# Mutating a nanobody against an actinomycete protein

The surface this nanobody covers is a set of β-strands bordered by loops, where hydrophobic side chains lie among polar and charged ones. It belongs to a mycothiol-dependent maleylpyruvate isomerase metal-binding domain-containing protein from Actinomycetes. All structures and binding effects here are computed, not measured.

Target sequence: MTPELTRLAAELTTVIDDVAAAFGGPADPTLSGELDCDPTTPGHLLCWQYGVRVDHPAAPETTLTTLLPALRRDGWESHDRSTPREQITRFTRDGADFTIHIAGPVTIIGSTRPVPA

Starting nanobody: QVQLQESGGGLVQAGGSLRVSCAASGRTESILAMAWFRQAPGKEREFLAAMNISERTYYGDSVRGRFTISRDYAKNSVDLQLDGLRPEDTAVYYCAAASDLTLRFKESDLDYWGQGTQVTVSS

Modelled complex:
Amino acid sequence: MTPELTRLAAELTTVIDDVAAAFGGPADPTLSGELDCDPTTPGHLLCWQYGVRVDHPAAPETTLTTLLPALRRDGWESHDRSTPREQITRFTRDGADFTIHIAGPVTIIGSTRPVPA
Amino acid sequence: QVQLQESGGGLVQAGGSLRVSCAASGRTESILAMAWFRQAPGKEREFLAAMNISERTYYGDSVRGRFTISRDYAKNSVDLQLDGLRPEDTAVYYCAAASDLTLRFKESDLDYWGQGTQVTVSS
């Protein structure tokens, strides 16, 4: 990975791990990897993707309510994608994103902003 | 506990377009990603495209630029738009879903499979 992608990956990983910890962890499983951000022109723009799961979250709806203003203060914009059976909140900041999915377990998946390969 | 149903297959002339759709039922809140695969006679299943709950999309090399995965929120389905079809695109197209995190979309990562829809491209 380039130095810039490495820095962005560390930043995103820290945010997602802090969010997972707020739900009570442990974050298991975790997955990460580099990918093409622009699937129509492969090899030009790279992202880092990171995902975690919290199988037995503590008070997940209350935790999300507490997290929303904190994440907004840190510059994240939130977008509701929930259905009647699941809460889905997508967060965006400067081309980075992550999504919190609450459907019993909590799953958090995100990507860094794109950087040149 | 998740059932997947594909629709939209059929016969189309080379250069044509087709849209296949995948509807999910049952415990749909357990789905973290949905994917499309295809299998031509005598070949292994081939990954085509996927979309996860963060709306991030993934494409196989052979179909990049010709196929587009999208979500239809009104129908609660994941669709694959097939453009620039060629006779070698003739296959059964399968919808699949993952209930765990995956970044690679190997067959073994998909927990639920539909029965498939036939796409036939004539020259």
């Amino acid at each position: 990975m380039t130095p810039e992608l490495t820095r962005l990956a560390a930043e995103l990983t820290t945010v997602i791990d802090d969010v997972a910890a707020a739900f009570g962890g442990p974050a298991d499983p975790t997955l990460s990897g580099e990918l093409d951000c622009d699937p129509t022109t492969p090899g030009h723009l790279l992202c880092w993707q990171y995902g975690v799961r919290v199988d037995h979250p503590a008070a997940p709806e209350t935790t999300l309510t507490t997290l929303l203003p904190a994440l907004r203060r840190d510059g994240w914009e939130s977008h509701d994608r929930s259905t009647p059976r699941e809460q889905i909140t997508r967060f965006t900041r400067d081309g980075a994103d992550f999504t919190i999915h609450i459907a019993g377990p909590v799953t958090i998946i995100g990507s860094t902003r794109p950087v040149p390969a | 506990q998740v059932q997947l149903q594909e629709s939209g297959g059929g016969l189309v002339q080379a250069g044509g377009s087709l849209r296949v759709s995948c509807a999910a039922s049952g415990r749909t809140e357990s789905i973290l990603a949905m994917a499309w695969f295809r299998q031509a006679p005598g070949k292994e299943r081939e990954f085509l495209a996927a979309m996860n709950i963060s709306e991030r999309t993934y494409y196989g090399d052979s179909v990049r630029g010709r196929f587009t995965i999208s979500r239809d929120y009104a129908k609660n389905s994941v669709d694959l738009q097939l453009d620039g079809l060629r006779p070698e695109d003739t296959a059964v197209y399968y919808c699949a879903a993952a209930s765990d995190l995956t970044l690679r979309f190997k067959e073994s990562d998909l927990d639920y499979w539909g029965q498939g829809t036939q796409v036939t491209v004539s020259s």

Numbering is sequential along each chain, and residues are the nanobody's unless assigned to the target. Of the three binding loops, CDR1 starts beside target R85 and H101, CDR2 reaches from target P39 to R81, and CDR3 covers target L31. Each trial mutates the parent, the best design so far.

## Trial 1: T28Q, E29H, L103H

In silico, affinity declines sharply with T to Q at position 28, E to H at 29 and L to H at 103. In the parent, E29 forms a salt bridge with target R85, and L103 rests against target L31, S32 and Q49. Losing either could be costly, but the variant cannot be placed reliably.

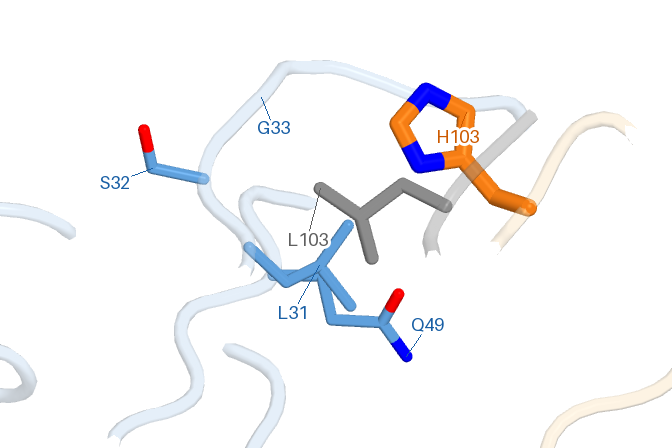
L (gray) to H (orange) at position 103, with target L31, S32, G33 and Q49 in blue. Dashes in these pictures mark polar contacts in a single prediction; a bond that most other predictions lack is treated as absent in the text.

## Trial 2: G26Q, E55Q

With G to Q at position 26 and E to Q at 55, the nanobody is predicted to bind far worse. Neutral glutamine cannot reproduce E55's salt bridge to target R81, and may crowd the loop at 26. Both explanations are tentative, since no dependable complex emerges.

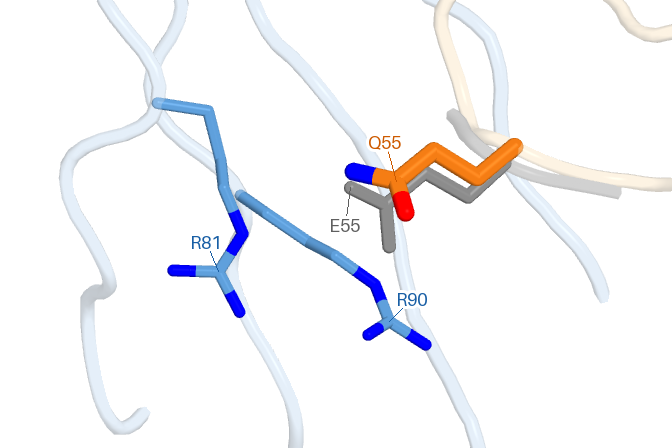
E to Q at position 55, with target R81 and R90.

## Trial 3: S99D, D100E, T102Y

The mutant with S to D at position 99, D to E at 100 and T to Y at 102 is computationally classed as affinity-enhancing, and becomes the parent. Local contacts do not explain this: position 100 loses its salt bridge to target R53, and 102 still only grazes target L31. The benefit may arise elsewhere, as E55 pairs with target R90 and framework Y73 meets target R81.

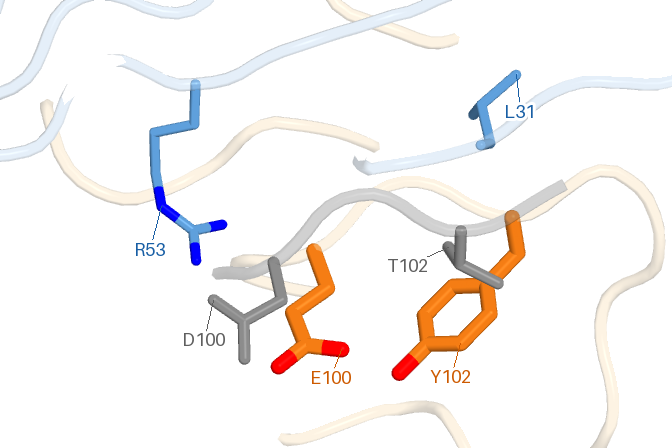
D to E at position 100 and T to Y at 102, with target L31 and R53.

## Trial 4: R56I, L103V

Computed affinity declines with R to I at position 56 and L to V at 103. I56 lies against target Q49, I109 and G110, but lacks arginine's hydrogen bond to target S111. The shorter V103 scarcely reaches target L31 and Q49, so looser packing may also contribute.

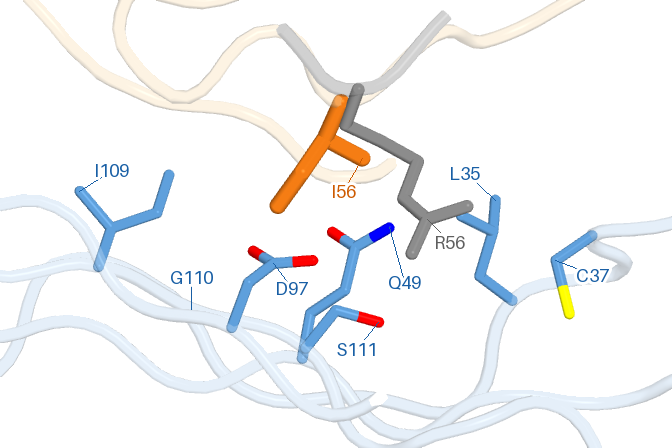
R to I at position 56, with target L35, Q49, I109 and S111.

## Trial 5: L32P, R56D, Y59K

Given L to P at position 32, R to D at 56 and Y to K at 59, the nanobody is expected to bind far worse. The pose shifts, position 32 leaves target H101, and 59 trades packing against target P39 for a backbone hydrogen bond to target T40. D56 pairs with target R90 but approaches target D97, which probably repels it.

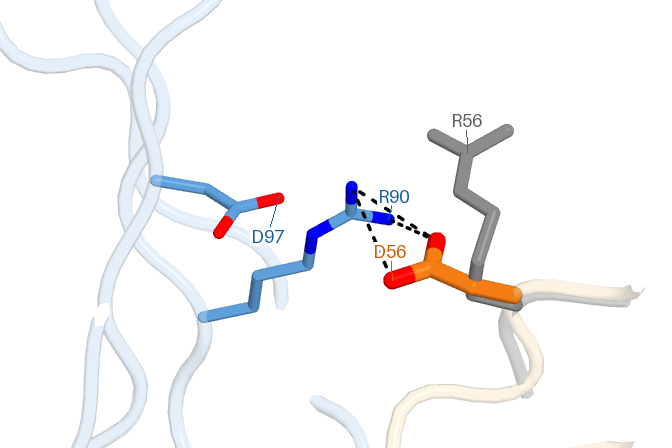
R to D at position 56, with target R90 and D97 and the parent overlaid on the new pose.

## Trial 6: S54N, R104E

The predicted class for S to N at position 54 with R to E at 104 is affinity-enhancing, and both are kept. Serine only skims the surface, whereas N54 hydrogen-bonds to target D97 and S111, makes a backbone hydrogen bond with target R90 and packs against target I109. Its longer side chain, both donor and acceptor, plausibly suits this polar patch. Position 104 has no lasting contact either way, though its charge reversal may contribute.

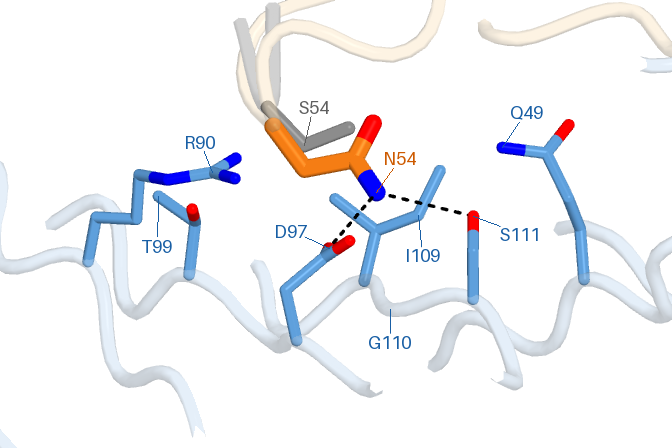
S to N at position 54, with target R90, D97, I109 and S111.

## Trial 7: N52Y, I53F

Modelled affinity falls steeply with N to Y at position 52 and I to F at 53. Both rings find packing, including against target I109, but N54 loses hydrogen bonds to target R90 and D97, and E55 loses its salt bridge to target R81. The added bulk appears to displace polar neighbours.

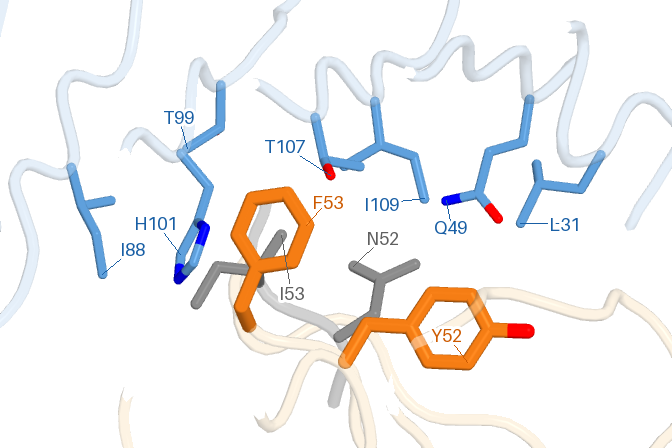
N to Y at position 52 and I to F at 53, with target L31, H101 and I109.

## Trial 8: D99K, L101S

With D to K at position 99 and L to S at 101, the nanobody is predicted to bind better, and this variant becomes the parent. Serine gives up leucine's packing against target L31 and I109, while L32 regains contact with target T107. Neither residue at 99 steadily engages the target, so the contacts leave the gain largely unexplained.

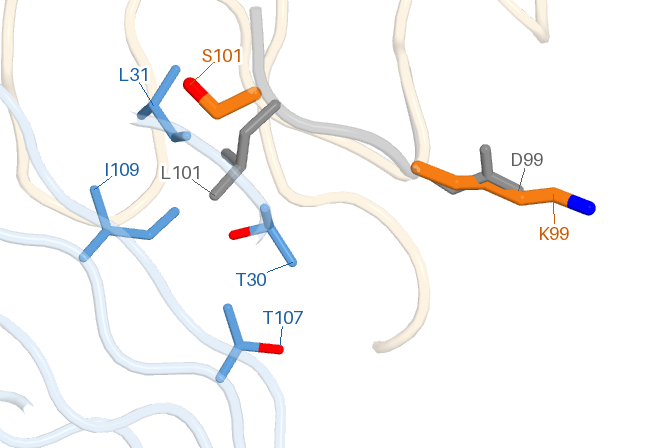
D to K at position 99 and L to S at 101, with target T30, L31, T107 and I109.

## Trial 9: E29Q, I53G

The mutant with E to Q at position 29 and I to G at 53 is computationally classed as strongly affinity-reducing. It lacks both the charge that pairs with target R85 and the side chain that covers target I88 and H101. Either loss may explain why no trustworthy pose is found.

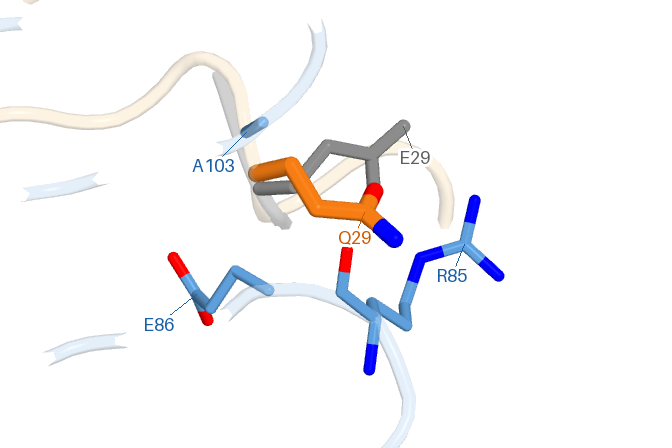
E to Q at position 29, overlaid on the parent's pose, with target R85, E86 and A103.

## Trial 10: I53L, S101G

In silico, affinity drops far below the parent's with I to L at position 53 and S to G at 101. Leucine keeps target H101 but exchanges target I88 for T99, T107 and I109, while N54 loses its hydrogen bonds to target T99. Side-chain shape may therefore matter at 53, although glycine could also loosen CDR3.

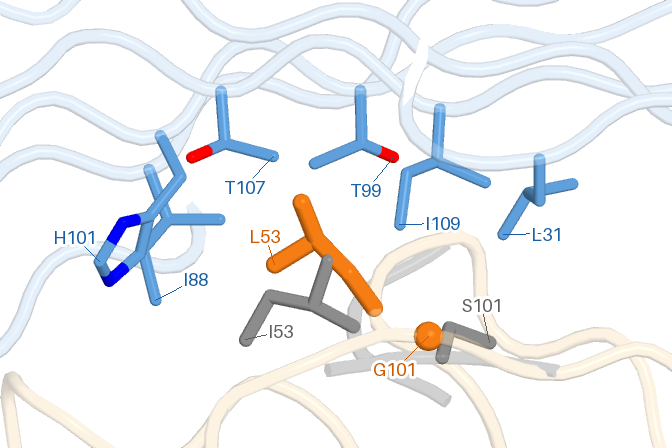
I to L at position 53 and S to G at 101, with target L31, I88, T99 and H101.

## Trial 11: Y58S, Y102S

If Y is changed to S at positions 58 and 102, binding is expected to be much weaker. Y58 lies against target L35 and hydrogen-bonds to target Q49, and serine seems too short for either role. Position 102 also loses its light contact with target L31 and Q49.

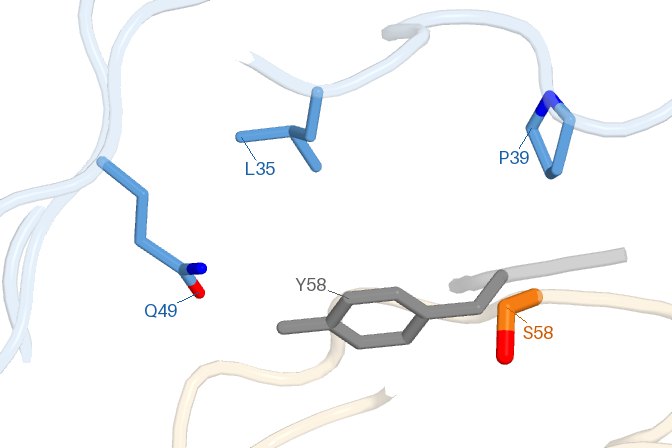
Y to S at position 58, with target L35, P39 and Q49.

## Trial 12: E29F, A33V

The predicted class for E to F at position 29 with A to V at 33 is strongly affinity-reducing. Phenylalanine retains only target A103, forfeiting the salt bridge to target R85 and the backbone hydrogen bond to target H101. Position 33 makes no stable target contact, so any effect of valine is probably indirect.

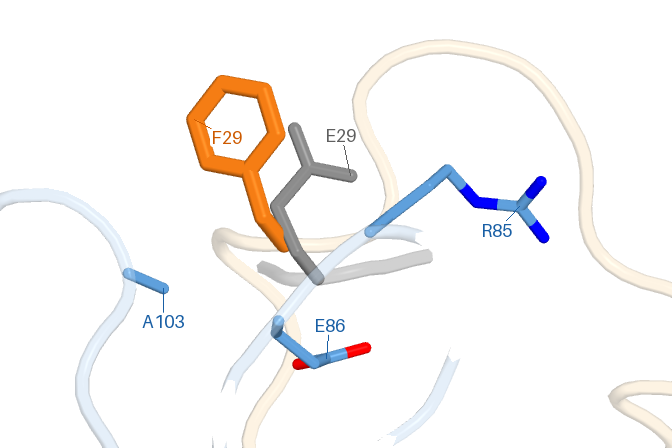
E to F at position 29, with target R85, E86 and A103.

## Trial 13: A98L, E107S

Computed affinity declines sharply with A to L at position 98 and E to S at 107. Neither position consistently touches the target, before or after, so contacts offer no explanation. The mutations may alter the shape of CDR3.

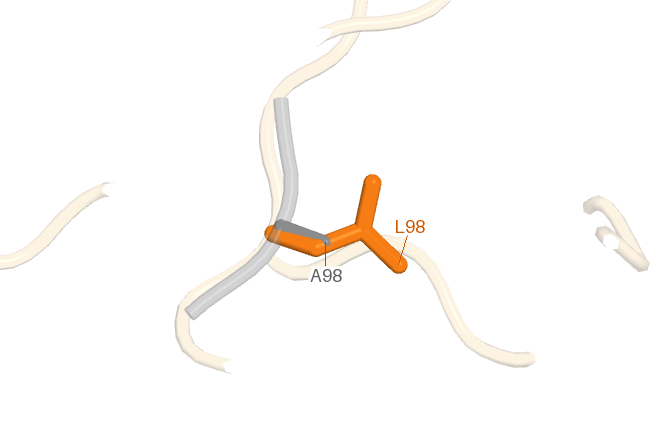
A to L at position 98, with no target residue near enough to draw.

## Trial 14: E29Y, Y102R

With E to Y at position 29 and Y to R at 102, the nanobody is predicted to bind worse. Y29 preserves packing against target R85, E86 and A103, but not the salt bridge or backbone hydrogen bond. Packing alone seems insufficient here, although R102, which only brushes target L31, may share responsibility.

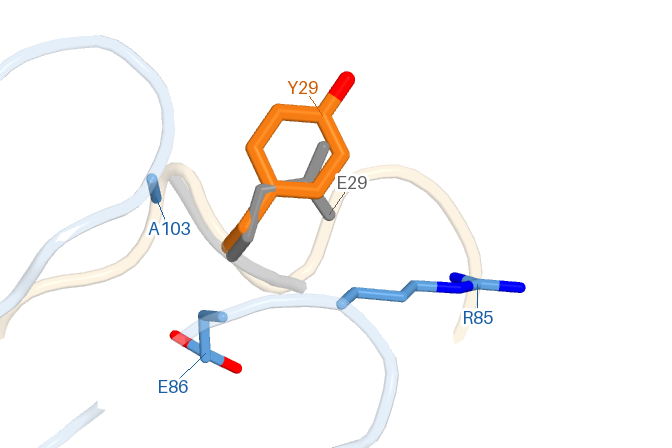
E to Y at position 29, with target R85, E86 and A103.

## Trial 15: G26N, E100T, Y102F

The mutant with G to N at position 26, E to T at 100 and Y to F at 102 is computationally classed as strongly affinity-reducing. In the current parent, G26 makes a backbone hydrogen bond with target R85, and E100 forms a salt bridge with target R53. Both vanish, as does E29's pairing with target R85, suggesting damage to two loops at once.

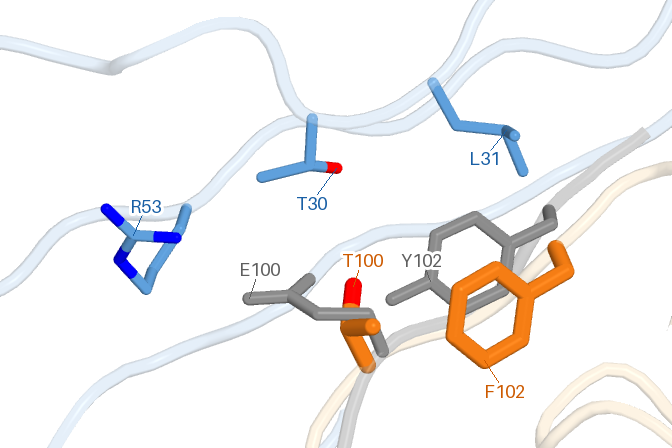
E to T at position 100 and Y to F at 102, with target T30, L31 and R53.

## Trial 16: G26N, S101N

Modelled affinity declines with G to N at position 26 and S to N at 101. N101 settles against target I109, and R27 replaces G26 in bonding to target R85, but E29 again loses its salt bridge. That loss in both N26 variants suggests that glycine helps position CDR1.

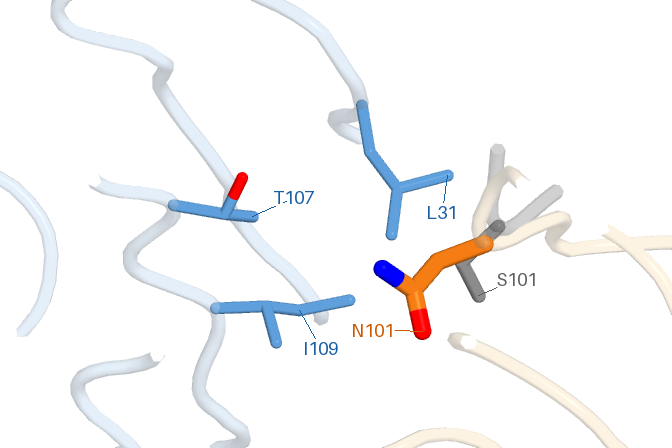
S to N at position 101, with target L31, T107 and I109.

## The final design

The best design comes from trial 8 and is predicted to bind far better than the start, with a confidently modelled interface. It carries S to N at position 54, S to K at 99, D to E at 100, L to S at 101, T to Y at 102 and R to E at 104.

Final sequence: QVQLQESGGGLVQAGGSLRVSCAASGRTESILAMAWFRQAPGKEREFLAAMNINERTYYGDSVRGRFTISRDYAKNSVDLQLDGLRPEDTAVYYCAAAKESYLEFKESDLDYWGQGTQVTVSS

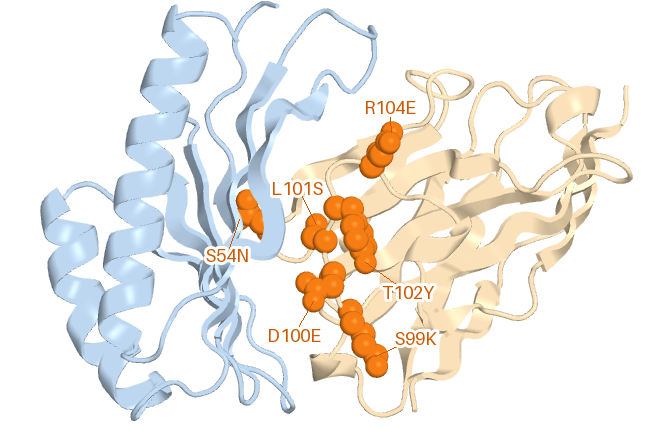
The final complex, with the target pale blue, the nanobody pale orange and its mutated side chains as orange spheres.

## What this target wants

Because every trial combines mutations, preferences at single positions are inferences. In CDR1, the predictions favor glutamate at 29 and glycine at 26 facing target R85, with leucine at 32 against target H101.

In CDR2, they favor isoleucine at 53 over target I88 and H101, asparagine at 54 bonding to target D97 and T99, and glutamate at 55 pairing with target R81 and R90. R56 and Y58 each combine packing with a hydrogen bond, while Y59 and framework R64 cover the target's P39 loop.

In CDR3, they favor an acid at 100 near target R53 and leucine at 103 against target L31, alongside K99, S101 and Y102.

The predictions argue against neutralizing the acids at 29, 55 and 100, placing an acid at 56 near target D97, or shortening 58 and 103. They also disfavor paired aromatic rings at 52 and 53, where extra packing appears to cost neighbouring polar bonds.